Editing a nanobody against a Trinickia glutaredoxin family protein

The target was a glutaredoxin family protein from Trinickia, or possibly one domain of it.

Target sequence: MDASRAPRLTLYGRAWCHLCDDMRAELEPLLAEFGAQVTLVDVDTDPVLEALYNELVPVLVCEGVELCHYRLDAARVRAALAIRAARI

The binder was a nanobody (VHH), numbered here sequentially rather than by an antibody scheme.

Starting sequence: QVQLQESGGGLVQAGGSLRLSCAGSGRTLSDYLMAWFRQAPGKEREFVSSISADGGRTVYRDSVKGRFTIARDNAANAVYLQMNSLKPEDTAVYYCAAYDAAERRSYWGQGTQVTVSS

This is the structural model for those sequences.
Amino acid sequence: MDASRAPRLTLYGRAWCHLCDDMRAELEPLLAEFGAQVTLVDVDTDPVLEALYNELVPVLVCEGVELCHYRLDAARVRAALAIRAARI
Amino acid sequence: QVQLQESGGGLVQAGGSLRLSCAGSGRTLSDYLMAWFRQAPGKEREFVSSISADGGRTVYRDSVKGRFTIARDNAANAVYLQMNSLKPEDTAVYYCAAYDAAERRSYWGQGTQVTVSS
């Protein structure tokens, strides 16, 4: 799998959210370890997002699969990234 | 860009059931968050139900919990809303929506009318 198909992580959150800030900070070393990137999405910008995630932020999703919410599950995130890195 | 088409609406007596379908074209729905909204005459569009891309998380408006079930079928490129124990207050145009995280926007269908007679 080429670099344009690297696992896409999305972190759903909102402004002024300390749990969201904490998850971003804890996620950073895992992103660096796997050369992965995360897209940050504010749930207040779209009614579909708000309807699904409003009370759950932060929510971390990889290629459509929710990995964790509220607090980072480092083991689960690492496992998901490792699986996707091995597909090539 | 994805296009969404709802179907399955119609006239039903109170207590009856309907199954709405939302078919996707142009792109696969497998990566999209999907939702149903509805709008009754003279009212604002309101959330009904949503489902995560992997299908593992569903949310329901309180007034429909236990009566409505959202499901997705990625092989059919579709999302469904099974509506049981319908009430006259469920009468509305029902809209399917898909959220695209890469574009940071949602796509909406044209709607399907559901009418529940007392």

The site centered on a largely nonpolar helical stretch of the target, from Pro47 to Tyr53. In the starting design, the nanobody's CDR1, CDR2 and framework lay against this helix. CDR2 also reached target Gly64, Val65 and Glu66, while CDR3 met target Leu40, Asp46, Val48 and Leu49. All structures and outcomes here were predicted by computer, and none was tested in the laboratory. Each round edited the best design so far and was judged against it.

Round 1. The pair p.Asp54Asn/p.Tyr99Phe was predicted to be severely damaging. Binder Asp54, in CDR2, had touched target Val65 and hydrogen-bonded to the backbone of Gly64 and Glu66, while Tyr99, in CDR3, had rested against target Asp46, Val48 and Leu49. The edits removed a charge and a hydroxyl, but the variant could not be placed reliably, and neither could be blamed individually.

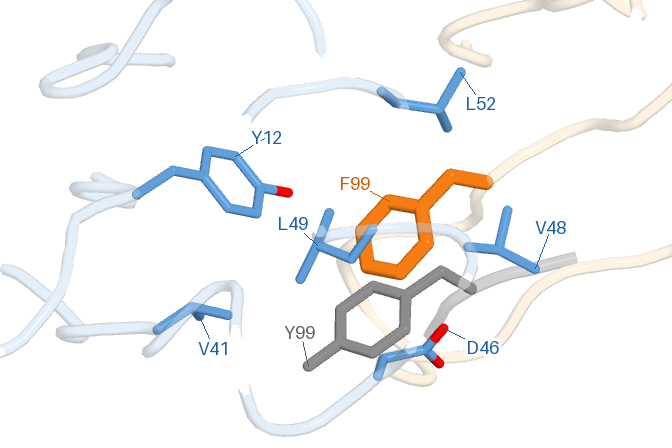
The p.Tyr99Phe edit near target Asp46, Val48 and Leu49, with the old side chain gray, the new one orange and target residues blue. The close-ups each come from a single predicted structure, whose polar contacts are dashed; the text goes by what most predictions agree on, which may be fewer bonds.

Round 2. The CDR1 edit p.Leu33Ile was predicted to boost binding. Isoleucine kept leucine's contacts with target Leu52 and Tyr53 and added Val48. The two side chains are equal in size, so branching nearer the backbone probably suited the shape of this nonpolar surface better. The edit was carried forward.

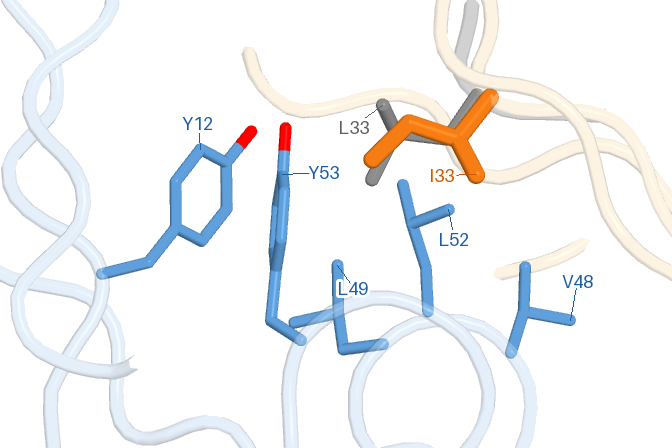
The p.Leu33Ile edit beside target Val48, Leu52 and Tyr53.

Round 3. With p.Tyr99Phe/p.Ser106Gly, both in CDR3, predicted affinity decreased. Phe99 kept the tyrosine's contacts and added target Val41, and binder Ile33 reached target Tyr12. Gly106, however, only grazed target Asp46, to which serine had hydrogen-bonded. Glycine may have loosened the loop, although the effects of the two edits were not separated.

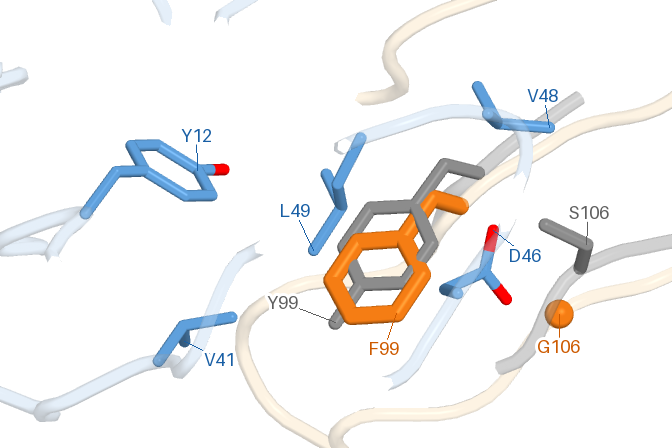
The p.Tyr99Phe/p.Ser106Gly edits with target Val41, Asp46, Val48 and Leu49.

Round 4. The edit p.Tyr99Ser was inferior by the score. Serine hydrogen-bonded to target Asp46 and still touched Val48 and Leu49, and binder Ala101 gained contact with target Tyr12. Elsewhere, binder Ala35 left target Val48, and binder Arg57 lost its packing against target Glu66 and its hydrogen bond to His69. A small polar group apparently could not replace a broad ring on this patch.

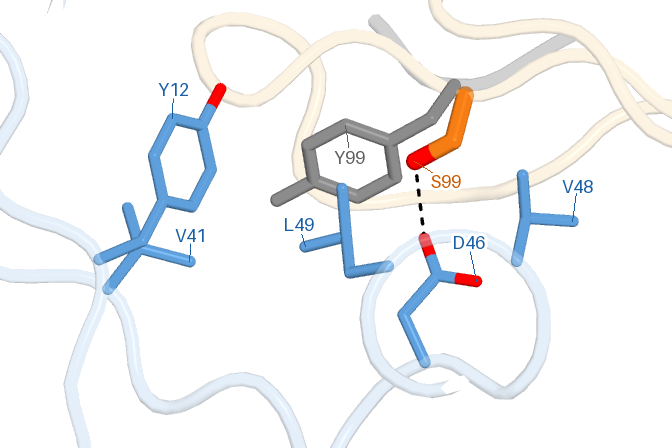
The p.Tyr99Ser edit near target Asp46, Val48 and Leu49.

Round 5. The combination p.Ser52Trp/p.Arg104Leu was predicted to diminish binding sharply. Binder Ser52, in CDR2, had sat against target Leu52, and Arg104, in CDR3, had by this stage only brushed target Thr39, Leu40 and Val41. No dependable complex emerged. Tryptophan may have been too bulky for a serine's space, but the loss of the basic side chain could also have mattered.

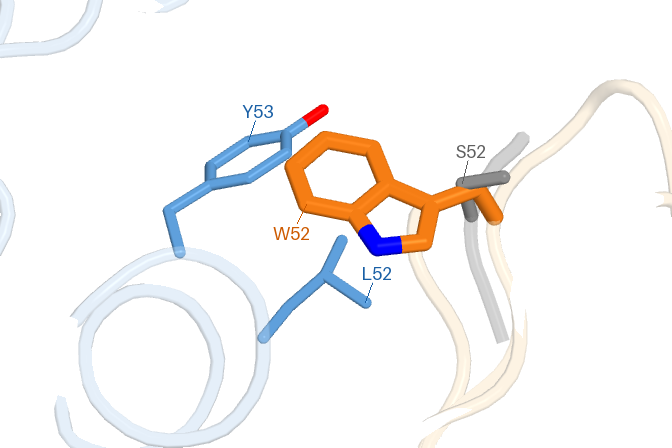
The p.Ser52Trp edit near target Leu52 and Tyr53, with the variant overlaid on the earlier design's pose.

Round 6. Predicted affinity fell steeply with p.Ile33Tyr. Isoleucine had nestled among target Val48, Leu52 and Tyr53, whereas the tyrosine variant had no trustworthy binding position. A long, rigid ring with a polar tip was probably too much for a space that suited a compact aliphatic group.

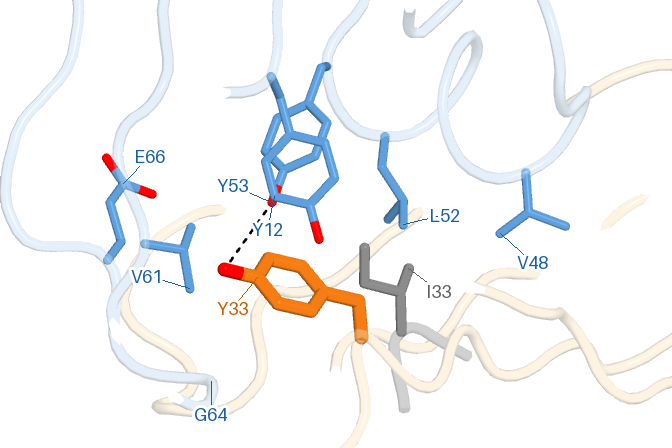
The p.Ile33Tyr edit with target Val48, Leu52, Tyr53 and nearby residues.

Round 7. In CDR2, p.Ser50Met was predicted to be highly damaging. Serine had touched only target Leu52, while methionine spread over Val48, Ala51 and Leu52. The wider contact did not explain the result, though a long, flexible side chain may have crowded the helix.

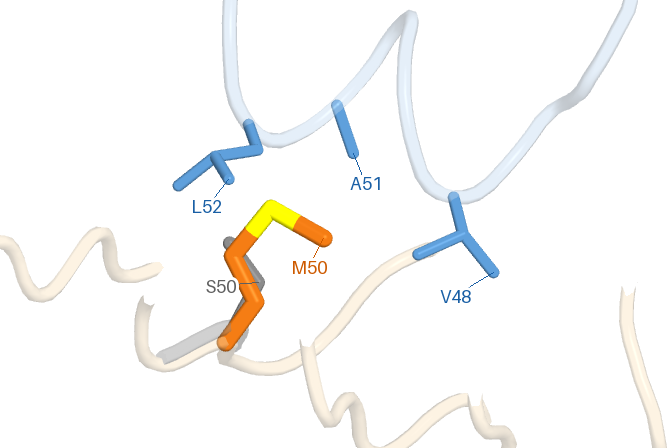
The p.Ser50Met edit against target Val48, Ala51 and Leu52.

Round 8. The pair p.Ile33Val/p.Ser50Arg was far inferior by the score. Both binder positions had contacted target Leu52, with Ile33 also covering Val48 and Tyr53, and the variant's placement was uncertain. Valine shortened one side chain while arginine brought length and charge to a nonpolar face, so either could have contributed.

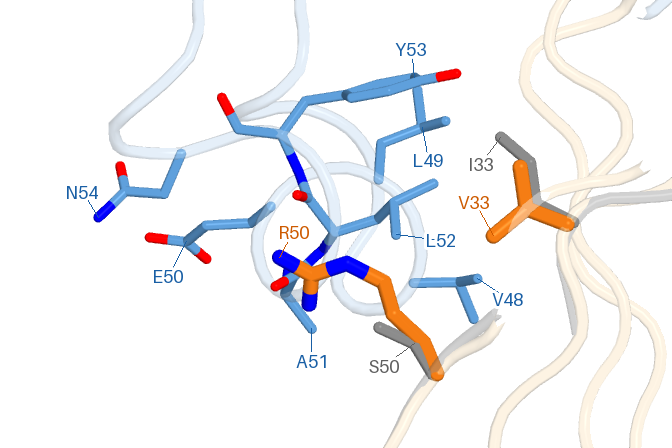
The p.Ile33Val/p.Ser50Arg edits along target Val48 to Asn54, with the variant superimposed on the earlier design's pose.

Round 9. The CDR2 edit p.Val59Tyr was predicted to diminish binding greatly. Valine had leaned on target Leu52, but tyrosine found no consistent partner. Binder Asp54 also lost its hydrogen bonds to the backbone of target Gly64 and Glu66, suggesting that the larger ring displaced the loop.

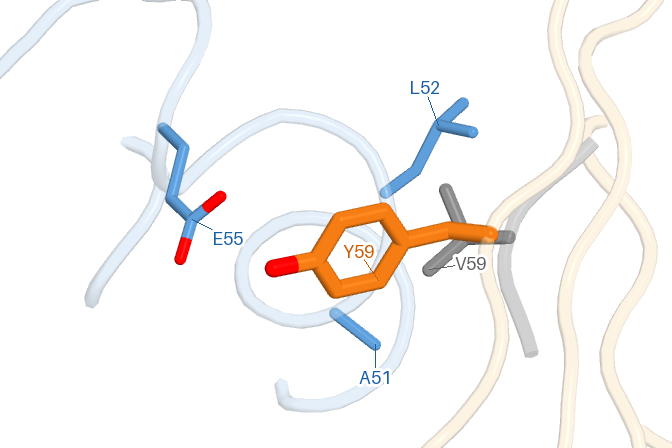
The p.Val59Tyr edit near target Ala51, Leu52 and Glu55.

Round 10. A large decrease in predicted affinity followed p.Arg57Ser, also in CDR2. Arginine had lain against target Leu56 and Glu66, forming a salt bridge with Glu66 and a hydrogen bond with His69. Serine made no lasting contact, and the backbone bond between binder Asp54 and target Gly64 disappeared. Arginine's reach and positive charge probably helped anchor the loop.

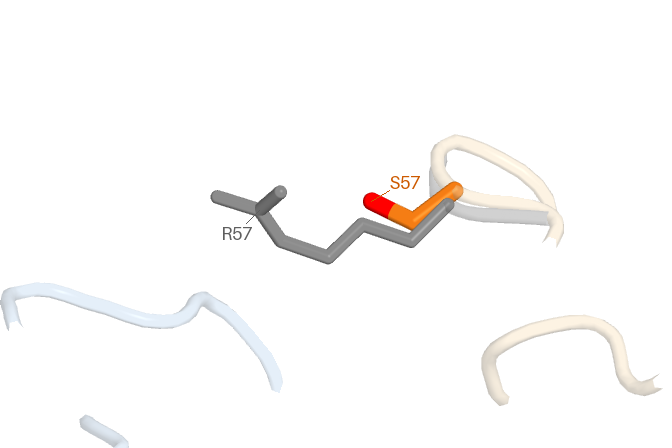
The p.Arg57Ser edit, with the old binder overlaid on the new pose and no target residue near enough to be drawn.

Round 11. The edit p.Ser52Ile was predicted to be damaging. Like serine, isoleucine touched target Leu52, but binder Asp54 lost its hydrogen bond to the backbone of target Glu66, and binder Arg57 no longer packed against that residue. The extra bulk seemed to disturb neighboring CDR2 contacts without finding a new partner.

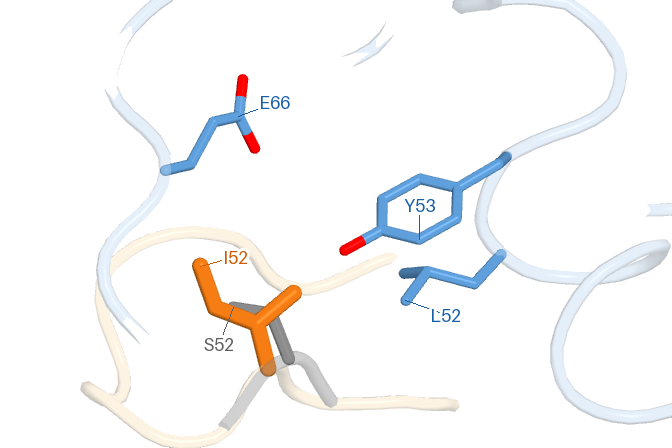
The p.Ser52Ile edit beside target Leu52, Tyr53 and Glu66.

Round 12. The edit p.Ser106Ala was predicted to be tolerated, with essentially no change. Alanine gave up serine's hydrogen bonding to target Asp46 and only skimmed Asp46 and Val48, while binder Ile33 gained target Tyr12 and binder Tyr99 gained target Val41. The hydrogen bonding therefore appeared dispensable, or was offset by the new packing. Ser106 was retained.

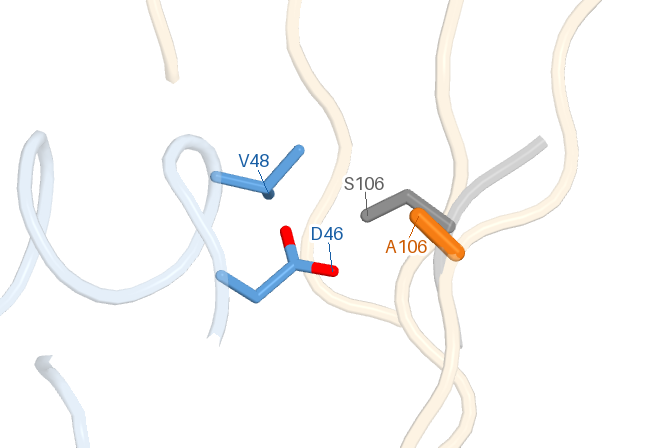
The p.Ser106Ala edit near target Asp46 and Val48.

Round 13. The CDR3 pair p.Tyr99Phe/p.Arg104Lys was predicted to be advantageous. Phe99 added target Tyr12 and Val41 to the tyrosine's contacts. Lys104 hydrogen-bonded to the backbone of target Leu40 and rested against Val41, where arginine had made only glancing contact. Binder Asp31, in CDR1, formed a salt bridge with target Arg8 and binder Ile33 reached Tyr12, although binder Arg57 lost its packing against target Glu66. A nonpolar ring and a slimmer basic group may have settled closer to the target's strands. Neither edit was tested alone, and both were carried forward.

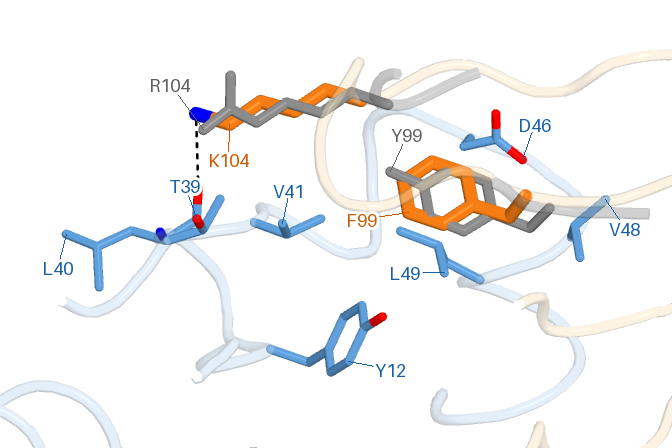
The p.Tyr99Phe/p.Arg104Lys edits with target Tyr12, Leu40, Val41, Asp46, Val48 and Leu49.

Round 14. The pair p.Lys104Asp/p.Ser106Leu was predicted to be severely damaging. Lys104 had engaged target Leu40 and Val41, and Ser106 had bonded to target Asp46, but the variant yielded no credible complex. Aspartate's side chain cannot donate lysine's hydrogen bond and may have been repelled by nearby acidic residues, while leucine may have crowded Asp46. Their shares remained unresolved.

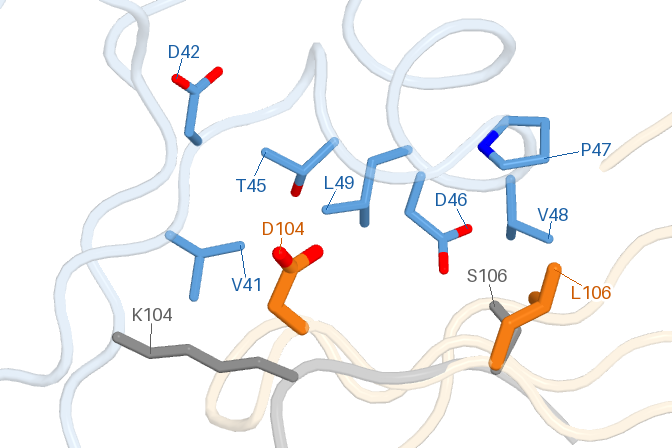
The p.Lys104Asp/p.Ser106Leu edits near target Val41, Asp42 and Asp46, with the variant laid over the earlier design's pose.

Round 15. With p.Ser50Val, predicted affinity increased. Valine kept serine's contact with target Leu52 and added Ala51. Taken with the methionine result, this suggested that the helix welcomed a nonpolar group here provided it was short. The edit was carried forward.

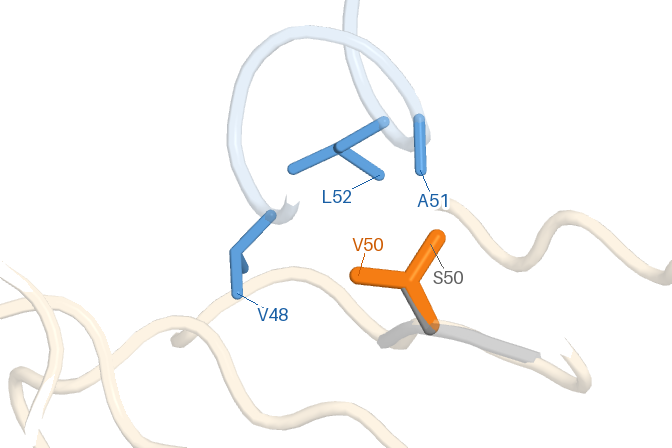
The p.Ser50Val edit against target Val48, Ala51 and Leu52.

Round 16. The edit p.Asp54Thr was predicted to diminish binding. Threonine still touched target Val65 but lost the hydrogen bonds to the backbone of Gly64 and Glu66, and binder Ser52 drew away from target Leu52. Aspartate's carboxylate and unbranched beta carbon probably suited this exposed stretch of backbone better.

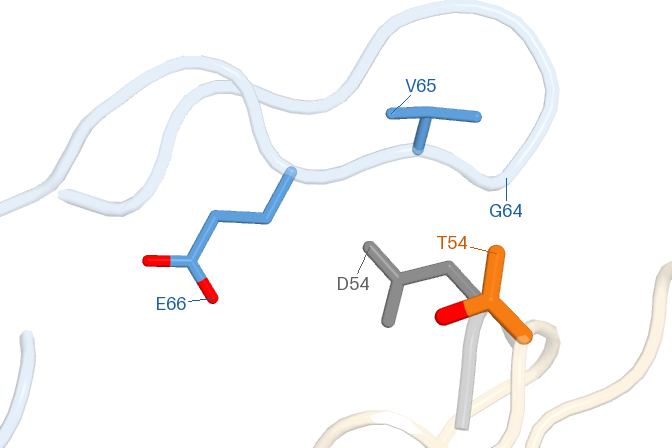
The p.Asp54Thr edit beside target Gly64, Val65 and Glu66.

Round 17. The combination p.Ser52Asn/p.Phe99Leu was far inferior by the score. Asn52 still met target Leu52, but Leu99 held only target Val48 and Leu49, giving up Tyr12, Val41 and Asp46. Binder Asp31 lost its salt bridge, and binder Ile33 left target Val48 and Tyr53. New contacts from binder Val50, Arg57 and Val59 did not compensate. Losing the ring was a plausible cause, although asparagine may have contributed.

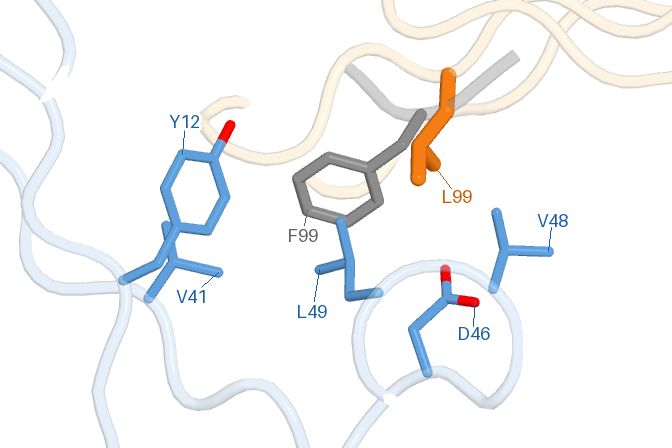
The p.Phe99Leu edit with target Tyr12, Val41, Asp46, Val48 and Leu49.

Round 18. Predicted affinity dropped sharply with p.Phe99Val/p.Ala101Val, both in CDR3. Val99 reached only target Val48 and Leu49, while Val101 settled against target Tyr12, which alanine had merely grazed. The Asp31 salt bridge, the contact of Ile33 with target Val48 and the hydrogen bond of Lys104 to target Leu40 were all lost. The pattern again suggested a need for the ring, but the extra bulk at binder position 101 could also have shifted the loop.

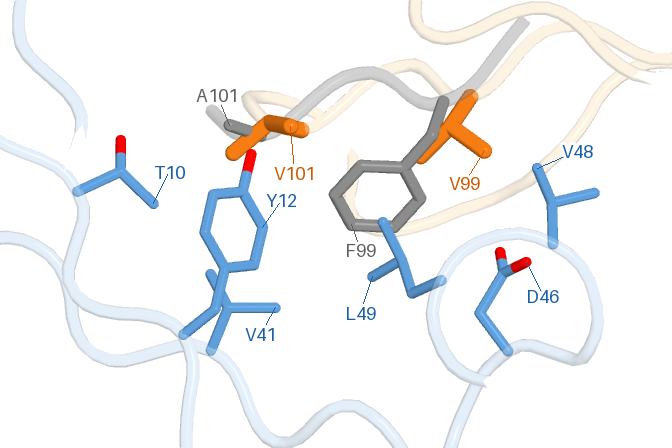
The p.Phe99Val/p.Ala101Val edits near target Tyr12, Val41, Val48 and Leu49.

Round 19. The edit p.Asp54Ile was predicted to be damaging. Isoleucine lay against target Gly64 and Val65 without aspartate's hydrogen bonds. Binder Arg57 gained target Leu52 but lost its bond to His69, binder Phe99 left target Val41, and the Asp31 salt bridge broke. As with threonine, packing apparently could not substitute for hydrogen bonding here.

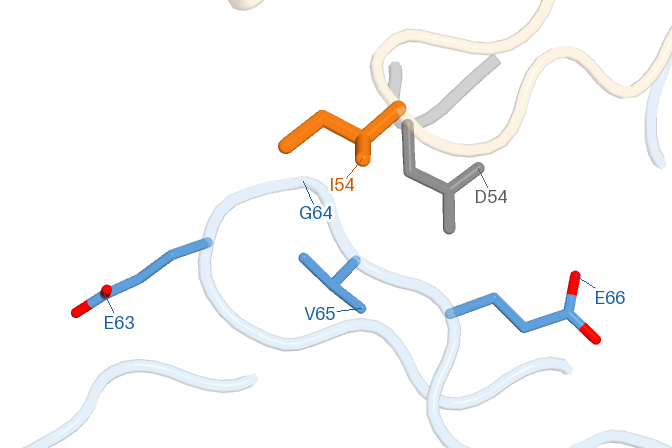
The p.Asp54Ile edit beside target Gly64, Val65 and Glu66.

The best design overall came from round 15 and carried p.Leu33Ile/p.Ser50Val/p.Tyr99Phe/p.Arg104Lys. It was far superior to the starting design by the score, and its interface was predicted with confidence.

Final sequence: QVQLQESGGGLVQAGGSLRLSCAGSGRTLSDYIMAWFRQAPGKEREFVSVISADGGRTVYRDSVKGRFTIARDNAANAVYLQMNSLKPEDTAVYYCAAFDAAEKRSYWGQGTQVTVSS

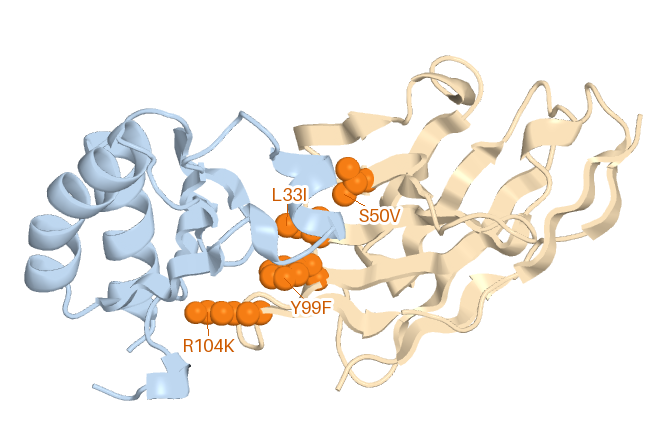
The whole final complex, with the target pale blue, the binder pale orange and side chains that differ from the start shown as orange spheres.

The predictions favored compact nonpolar side chains against the target helix around Val48, Ala51, Leu52 and Tyr53, supplied by binder Ile33, Val50 and Val59 alongside a small Ser52 and the unedited framework residues Phe37 and Phe47. They favored an aromatic ring at binder position 99, where phenylalanine spanned target Tyr12, Val41, Asp46, Val48 and Leu49. Around this core, binder Asp54 suited the backbone of target Gly64 and Glu66, and the long, basic Arg57 suited Glu66 and His69. Lysine at binder position 104 fitted beside target Leu40 and Val41, though it was favored only together with Phe99, and position 106 accepted serine or alanine. The changes to avoid, by these predictions, were long or bulky side chains at binder positions 33, 50, 52 and 59, removal of the ring at 99, and replacement of Asp54 or Arg57.